Designing a nanobody against archaeal ribosomal protein L38e

The target, 50S ribosomal protein L38e from Archaea, has the sequence: MEVEIKEVNIMPEEITDVEKFLEIAKTRASECRIKKSGEHVKIKLRTPSKLYTLKTDSAHAEEILKQIEIEHIEM

The starting nanobody is: DVQLQESGGGLVQAGGSLRLSCAASGSSVSTGIWGWWRQAPGKEREFVARIDSRGITILADSVKGRFTISIDSAENTLALQMNRLKPEDTAVYYCFADVNAEYWGQGTQVTVSS

Predicted structure:
């Protein structure tokens, strides 16, 4: 019997505090992904243990992304 | 199950150098994100440097050009080379890992005298 262990159970966390989000981006994140959906923009930070999401609009997203040093990946 | 043990702290004169080491068990330093944070008396813990599994590093602006972070896969250790030390670098330095959870060492004291 083969058992496939799926270790992709990343607990997503929504963050509204931009300063905290930017700190995570600098200190813990390995990837930054951007998803646009209508008027909304989601910026997602992947750390080895967690996924963090910030929901905002296009104008604020642009300002936030300028401060994120790691590569931006558009979805 | 990940354990981190710092060493290499001590007293050094301004302009001097120190090398901190962090011995890791329970996970490879070649996976996840590994780094250093520091806390001076009366201040919040602040980010110093981190290295990811691809070897890409990010350092705090206050230490760029003076500090270098590295890993040694053979010894399973994380290192922080600190050059041109200043009194404001005085702090307890903590080894940090994010692999499947967040892990912290106990800290090592660095004191830079003028």
């Amino acid at each position: 019997m083969e058992v496939e262990i799926k270790e992709v159970n990343i607990m997503p966390e929504e963050i509204t505090d931009v300063e905290k989000f930017l700190e995570i981006a600098k200190t813990r994140a390995s990837e930054c992904r951007i998803k646009k959906s209508g008027e909304h923009v989601k910026i997602k930070l992947r750390t080895p243990s967690k996924l963090y999401t910030l929901k905002t609009d296009s104008a604020h997203a642009e300002e936030i992304l300028k401060q994120i040093e790691i590569e931006h990946i558009e979805m | 199950d990940v354990q981190l043990q710092e060493s290499g702290g001590g007293l050094v004169q301004a302009g001097g150098s120190l090398r901190l080491s962090c011995a890791a068990s329970g996970s490879s330093v070649s996976t996840g994100i590994w780094g250093w944070w520091r806390q001076a008396p009366g201040k919040e813990r602040e980010f110093v440097a981190r290295i990811d599994s691809r070897g890409i590093t990010i350092l705090a602006d206050s230490v760029k050009g003076r500090f270098t972070i590295s890993i040694d896969s053979a010894e399973n250790t994380l290192a922080l080379q600190m050059n041109r030390l200043k009194p404001e670098d005085t702090a307890v330095y903590y080894c940090f890992a994010d692999v499947n959870a967040e892990y912290w060492g106990q800290g090592t004291q660095v004191t830079v005298s003028s």

The site covers target E23 and A25 to R28 in a helix, S30 and T47 in strands, and A29, P48, S49, E69 and I70 in loops. All structures and outcomes here are model predictions, not experimental findings. Numbering is sequential along each chain, without an antibody scheme. Each variant is compared with the template, the best design so far.

The first mutation is F96Y in the binder's CDR3, where phenylalanine packs against target R28. The prediction is essentially unchanged, and the template stays. Tyrosine only grazes R28, binder I33 and R50 lose packing on target R28 and T27 respectively, and binder K64 nears the like-charged target K26. The added hydroxyl seems to offer no net benefit.

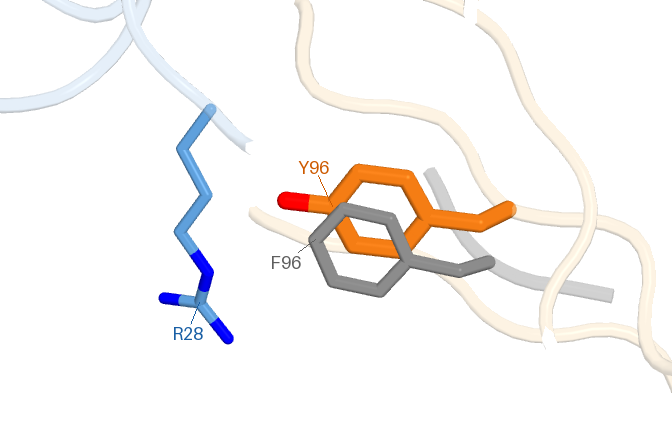
F96Y beside target R28, with the old side chain gray, the new one orange and target residues blue. These views use one predicted model apiece and draw its polar contacts as dashes; the text counts only contacts that most of the models share.

L59F enlarges a CDR2 residue that just brushes target K26. This variant ranks higher and becomes the template. Phenylalanine touches K26 just as lightly, and binder D98 loses a hydrogen bond to target T47, so the contacts do not explain the gain.

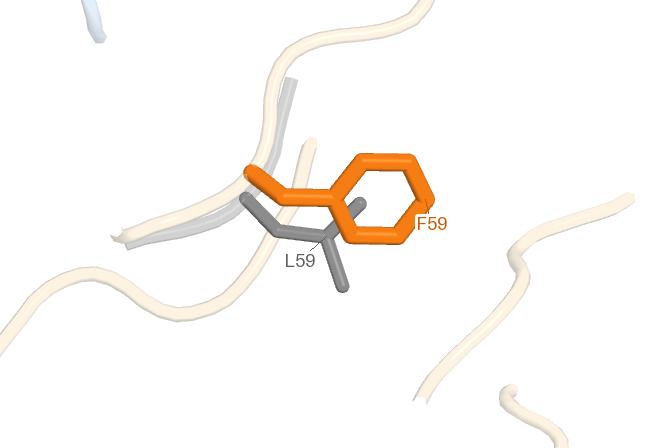
L59F, with no target residue near enough to draw.

R50T replaces a CDR2 arginine that hydrogen-bonds to the backbone of target A25, K26 and A29 and packs on T27. By the model, the variant is far less likely to bind, and it cannot be placed reliably. Backbone carbonyls at the end of a helix often lack partners, and threonine is probably too short to reach them as arginine does.

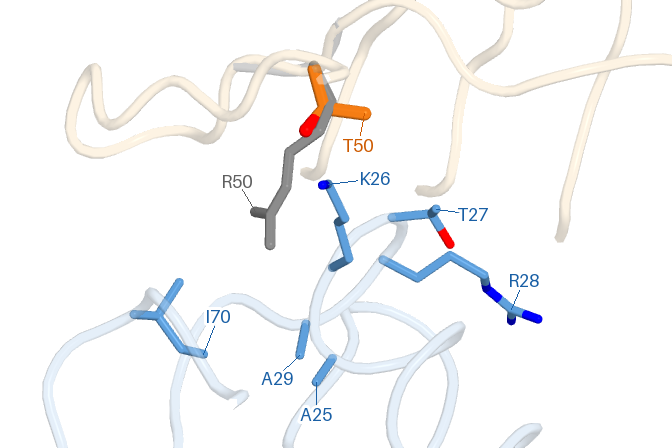
R50T laid onto the template's pose, with target A25 to A29 and I70.

In CDR3, E102L removes a glutamate that packs against target R28 and forms a salt bridge with it. The variant comes out ahead in the prediction and is carried forward. Leucine keeps the packing without the charge. Arginine has a long hydrocarbon stem, and covering it may be worth more here than an ion pair competing with water.

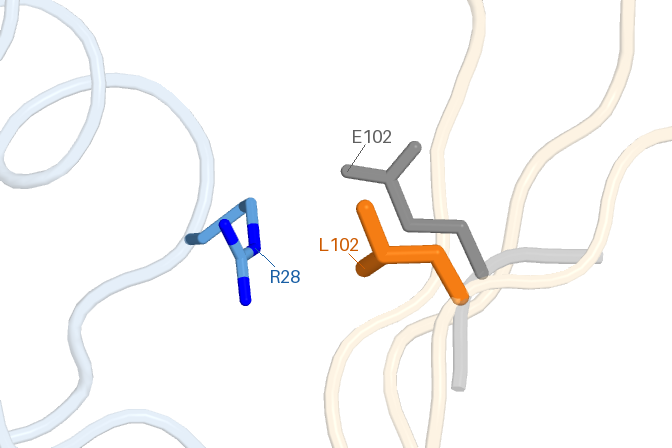
E102L beside target R28.

V99T adds polarity to a CDR3 residue in slight contact with target P48 and S49. It ranks about level with the template and is set aside. Residue 99 now hydrogen-bonds to S49, but backbone to backbone, so the new hydroxyl apparently adds little.

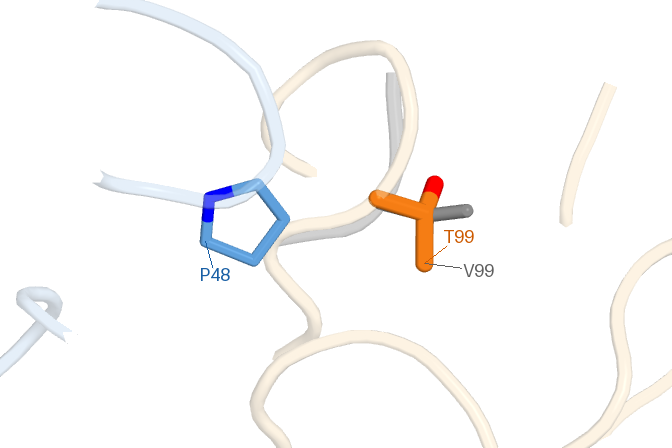
V99T near target P48.

R54S shortens a CDR2 arginine that, in the current template, hydrogen-bonds to the backbone of target S30. The model ranks it lower. Serine makes no lasting target contact, and binder I58 loses its packing on target E69. Arginine's reach probably helps hold this loop against the target.

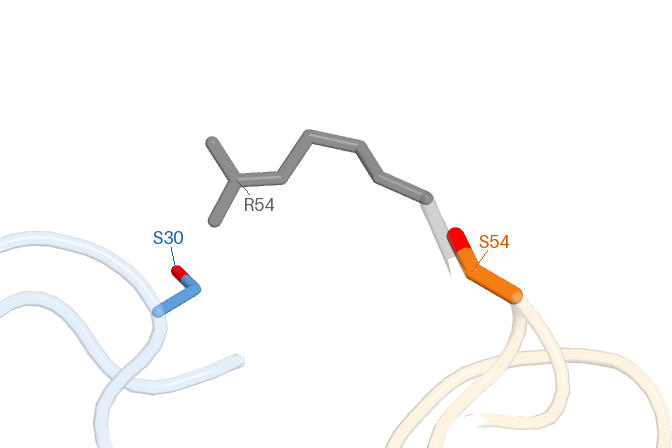
R54S near target S30.

R50S puts serine in place of the binder arginine that engages target A25, K26, T27 and A29. It falls far behind in the prediction, with no dependable binding geometry. As with threonine, a short hydroxyl side chain seems unable to replace arginine's spread of hydrogen bonds.

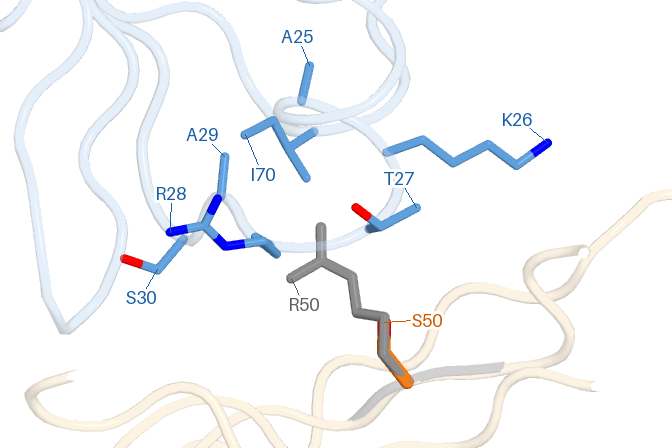
R50S laid onto the template's pose, with target A25 to S30 and I70.

F59L restores the original CDR2 leucine where phenylalanine skims target K26. The reversion ranks lower, so F59 stays. The faint contact is unchanged. Both directions of the swap favor phenylalanine, perhaps through an effect within the nanobody itself.

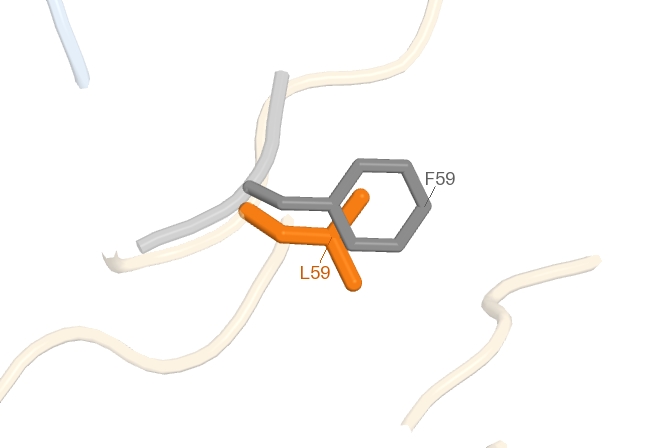
F59L, with no target residue within drawing range.

R54Y puts an aromatic ring in place of the binder arginine bonded to the backbone of target S30. This variant is less likely to bind, by the model. Tyrosine finds no stable contact, which suggests that size alone cannot substitute for arginine's flexible, positively charged hydrogen-bond donor.

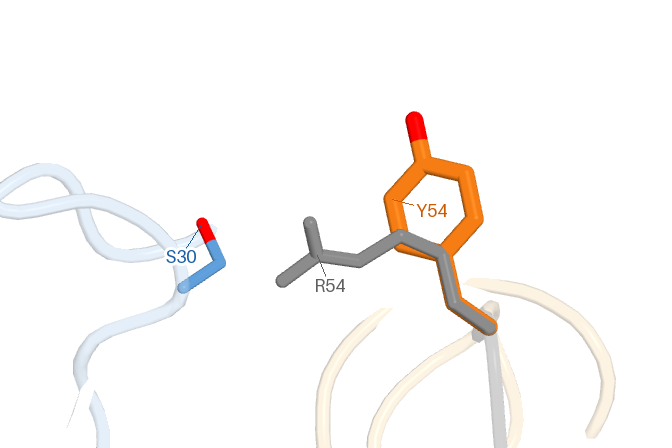
R54Y near target S30.

In CDR1, I33L reshapes a side chain that packs on target R28, A29, S30 and P48. The prediction puts it ahead, making it the new template. Leucine keeps R28 and P48 but gives up A29 and S30. Branching farther from the backbone may give a better fit, though the contacts alone do not show why.

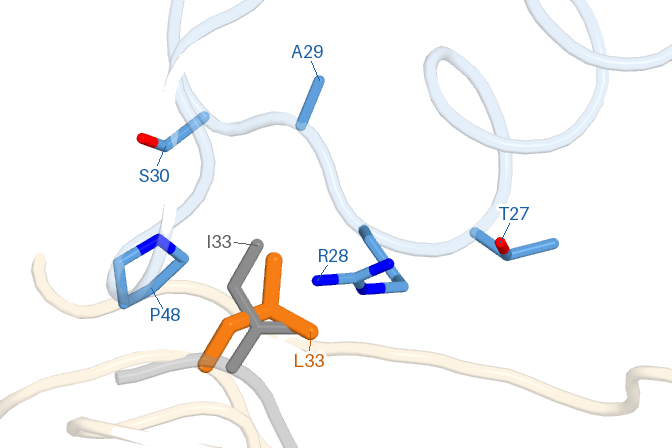
I33L with target T27 to S30 and P48.

D98R reverses a charge in CDR3. The aspartate at this point forms a salt bridge with target R28, packs on P48, and hydrogen-bonds to the side chain and backbone of S49. The variant ranks far lower, and the model finds no convincing placement. Arginine would likely repel R28, and its side chain cannot accept those hydrogen bonds.

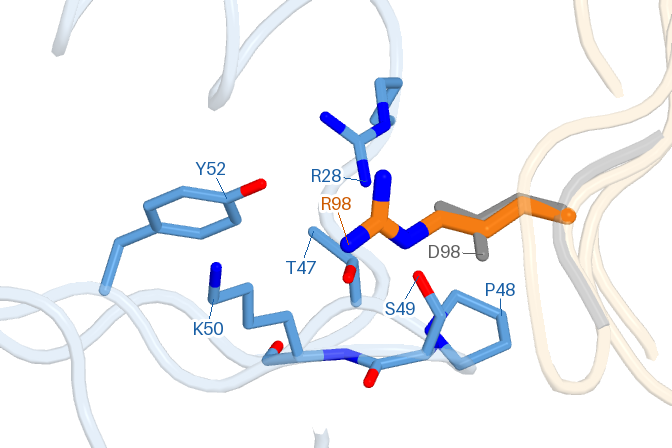
D98R laid onto the template's pose, with target R28, T47 to K50 and Y52.

D98V gives the same binder position, among target R28, P48 and S49, a small nonpolar residue. By the model, binding is much less likely, and no reliable complex emerges. Valine brings no repulsion, so losing aspartate's polar interactions appears damaging in itself.

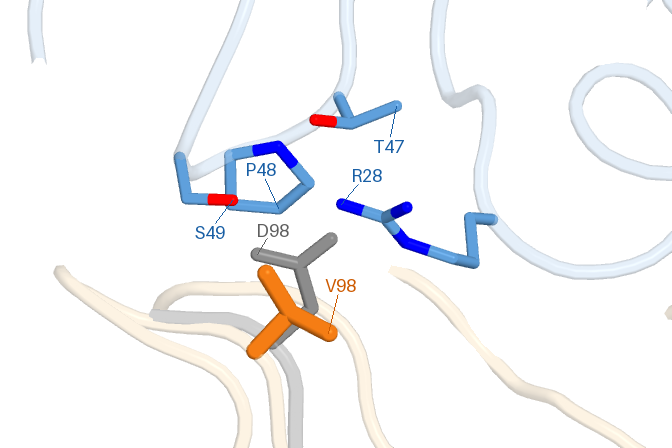
D98V laid onto the template's pose, with target R28 and T47 to S49.

R54Y returns, now on the template carrying L33, where the arginine still bonds to the backbone of target S30. It again comes out behind in the prediction. Tyrosine has no persistent target contact in this background either, supporting a role for that hydrogen bond.

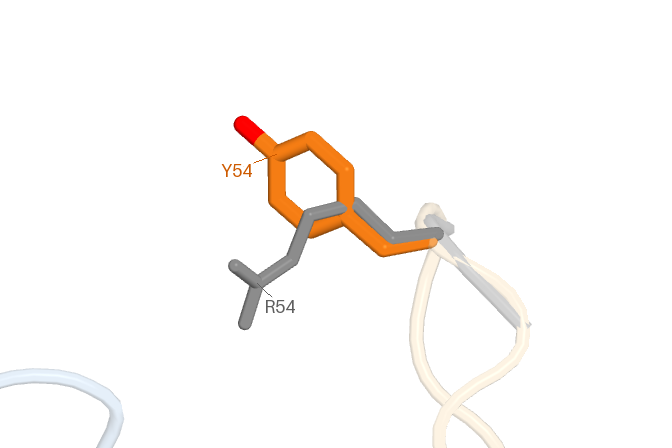
R54Y with the template laid onto the variant's pose and no target residue near enough to draw.

D98Y swaps the binder aspartate facing target R28, P48 and S49 for tyrosine. It ranks far below the template and cannot be positioned with confidence. Tyrosine can hydrogen-bond, but it is bulky and neutral. Together, the substitutions suggest that this spot needs a compact, negatively charged acceptor.

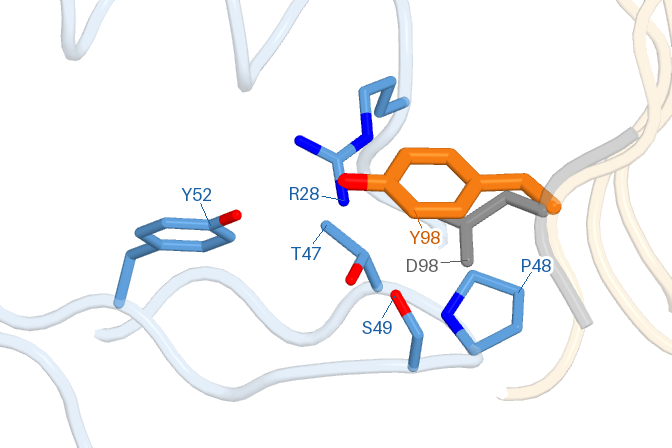
D98Y laid onto the template's pose, with target R28, T47 to S49 and Y52.

F96L removes the CDR3 ring that now only lightly touches target T27 and R28. The model rates this variant less likely to bind. Leucine holds no consistent target contact, and binder I58 loses its packing on target E69. Since tyrosine was tolerated earlier, an aromatic ring may help support the binding surface.

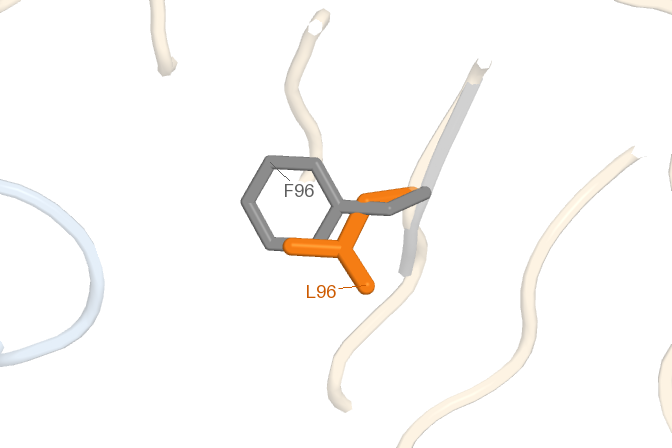
F96L with the template laid onto the variant's pose and no target residue in drawing range.

I58N makes a CDR2 residue polar where it packs against target K26 and E69. It comes out far behind in the prediction, without a trustworthy pose. Although both neighbors are charged, their stems are hydrocarbon, and isoleucine probably covers them better than an amide can.

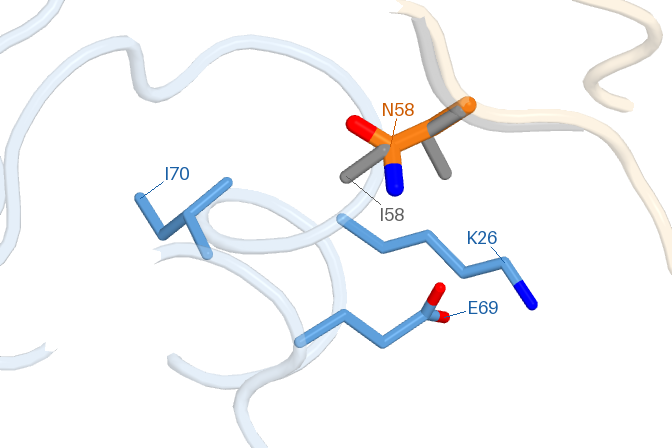
I58N laid onto the template's pose, with target K26, E69 and I70.

D52R replaces a CDR2 aspartate that makes only glancing contact with target S30. The variant ranks much lower, and its placement is unresolved. So slight a contact does not explain this. A long positive side chain may crowd the interface or repel binder R50 and R54.

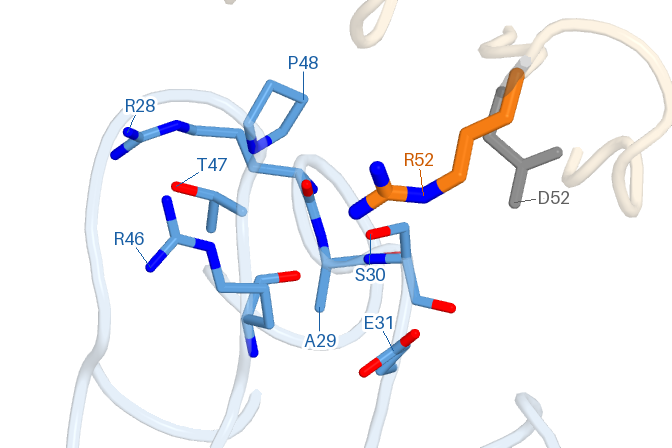
D52R laid onto the template's pose, with target R28 to E31 and R46 to P48.

The best design overall carries I33L, L59F and E102L. It ranks far higher than the start, with moderate confidence in its predicted interface. Its sequence is: DVQLQESGGGLVQAGGSLRLSCAASGSSVSTGLWGWWRQAPGKEREFVARIDSRGITIFADSVKGRFTISIDSAENTLALQMNRLKPEDTAVYYCFADVNALYWGQGTQVTVSS

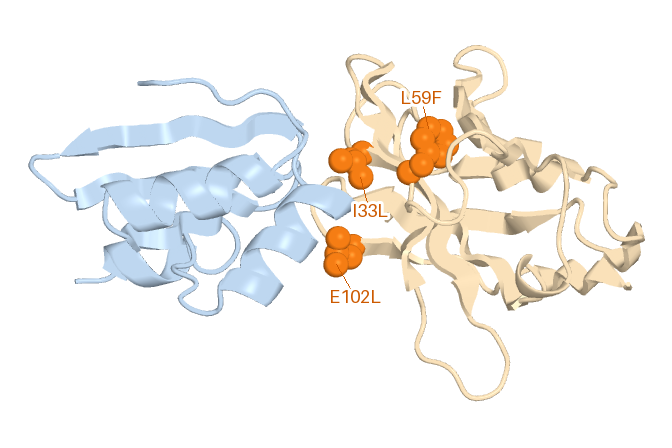
The final complex, with the target pale blue, the binder pale orange and side chains that differ from the start as orange spheres.

For this target, the predictions favor polar anchors surrounded by nonpolar packing. The binder's anchors are R50, reaching the backbone of target A25, K26 and A29, and D98, pairing with target R28 and S49. Binder R54 adds a bond to the target's S30 backbone. Around them, the model prefers leucine at binder positions 33 and 102 against target R28, isoleucine at 58 against target K26 and E69, phenylalanine at 59 and an aromatic ring at 96. Framework W37 and F47 pack on target T27, and framework D61 forms a salt bridge with target K26, though none of these was varied.

The predictions argue against shortening binder R50, replacing D98 or R54, making position 58 polar, or putting arginine at 52. They also caution against judging by contacts alone: the preferred leucines each give up an interaction, while binder positions 52, 59 and 96 matter despite hardly meeting the target.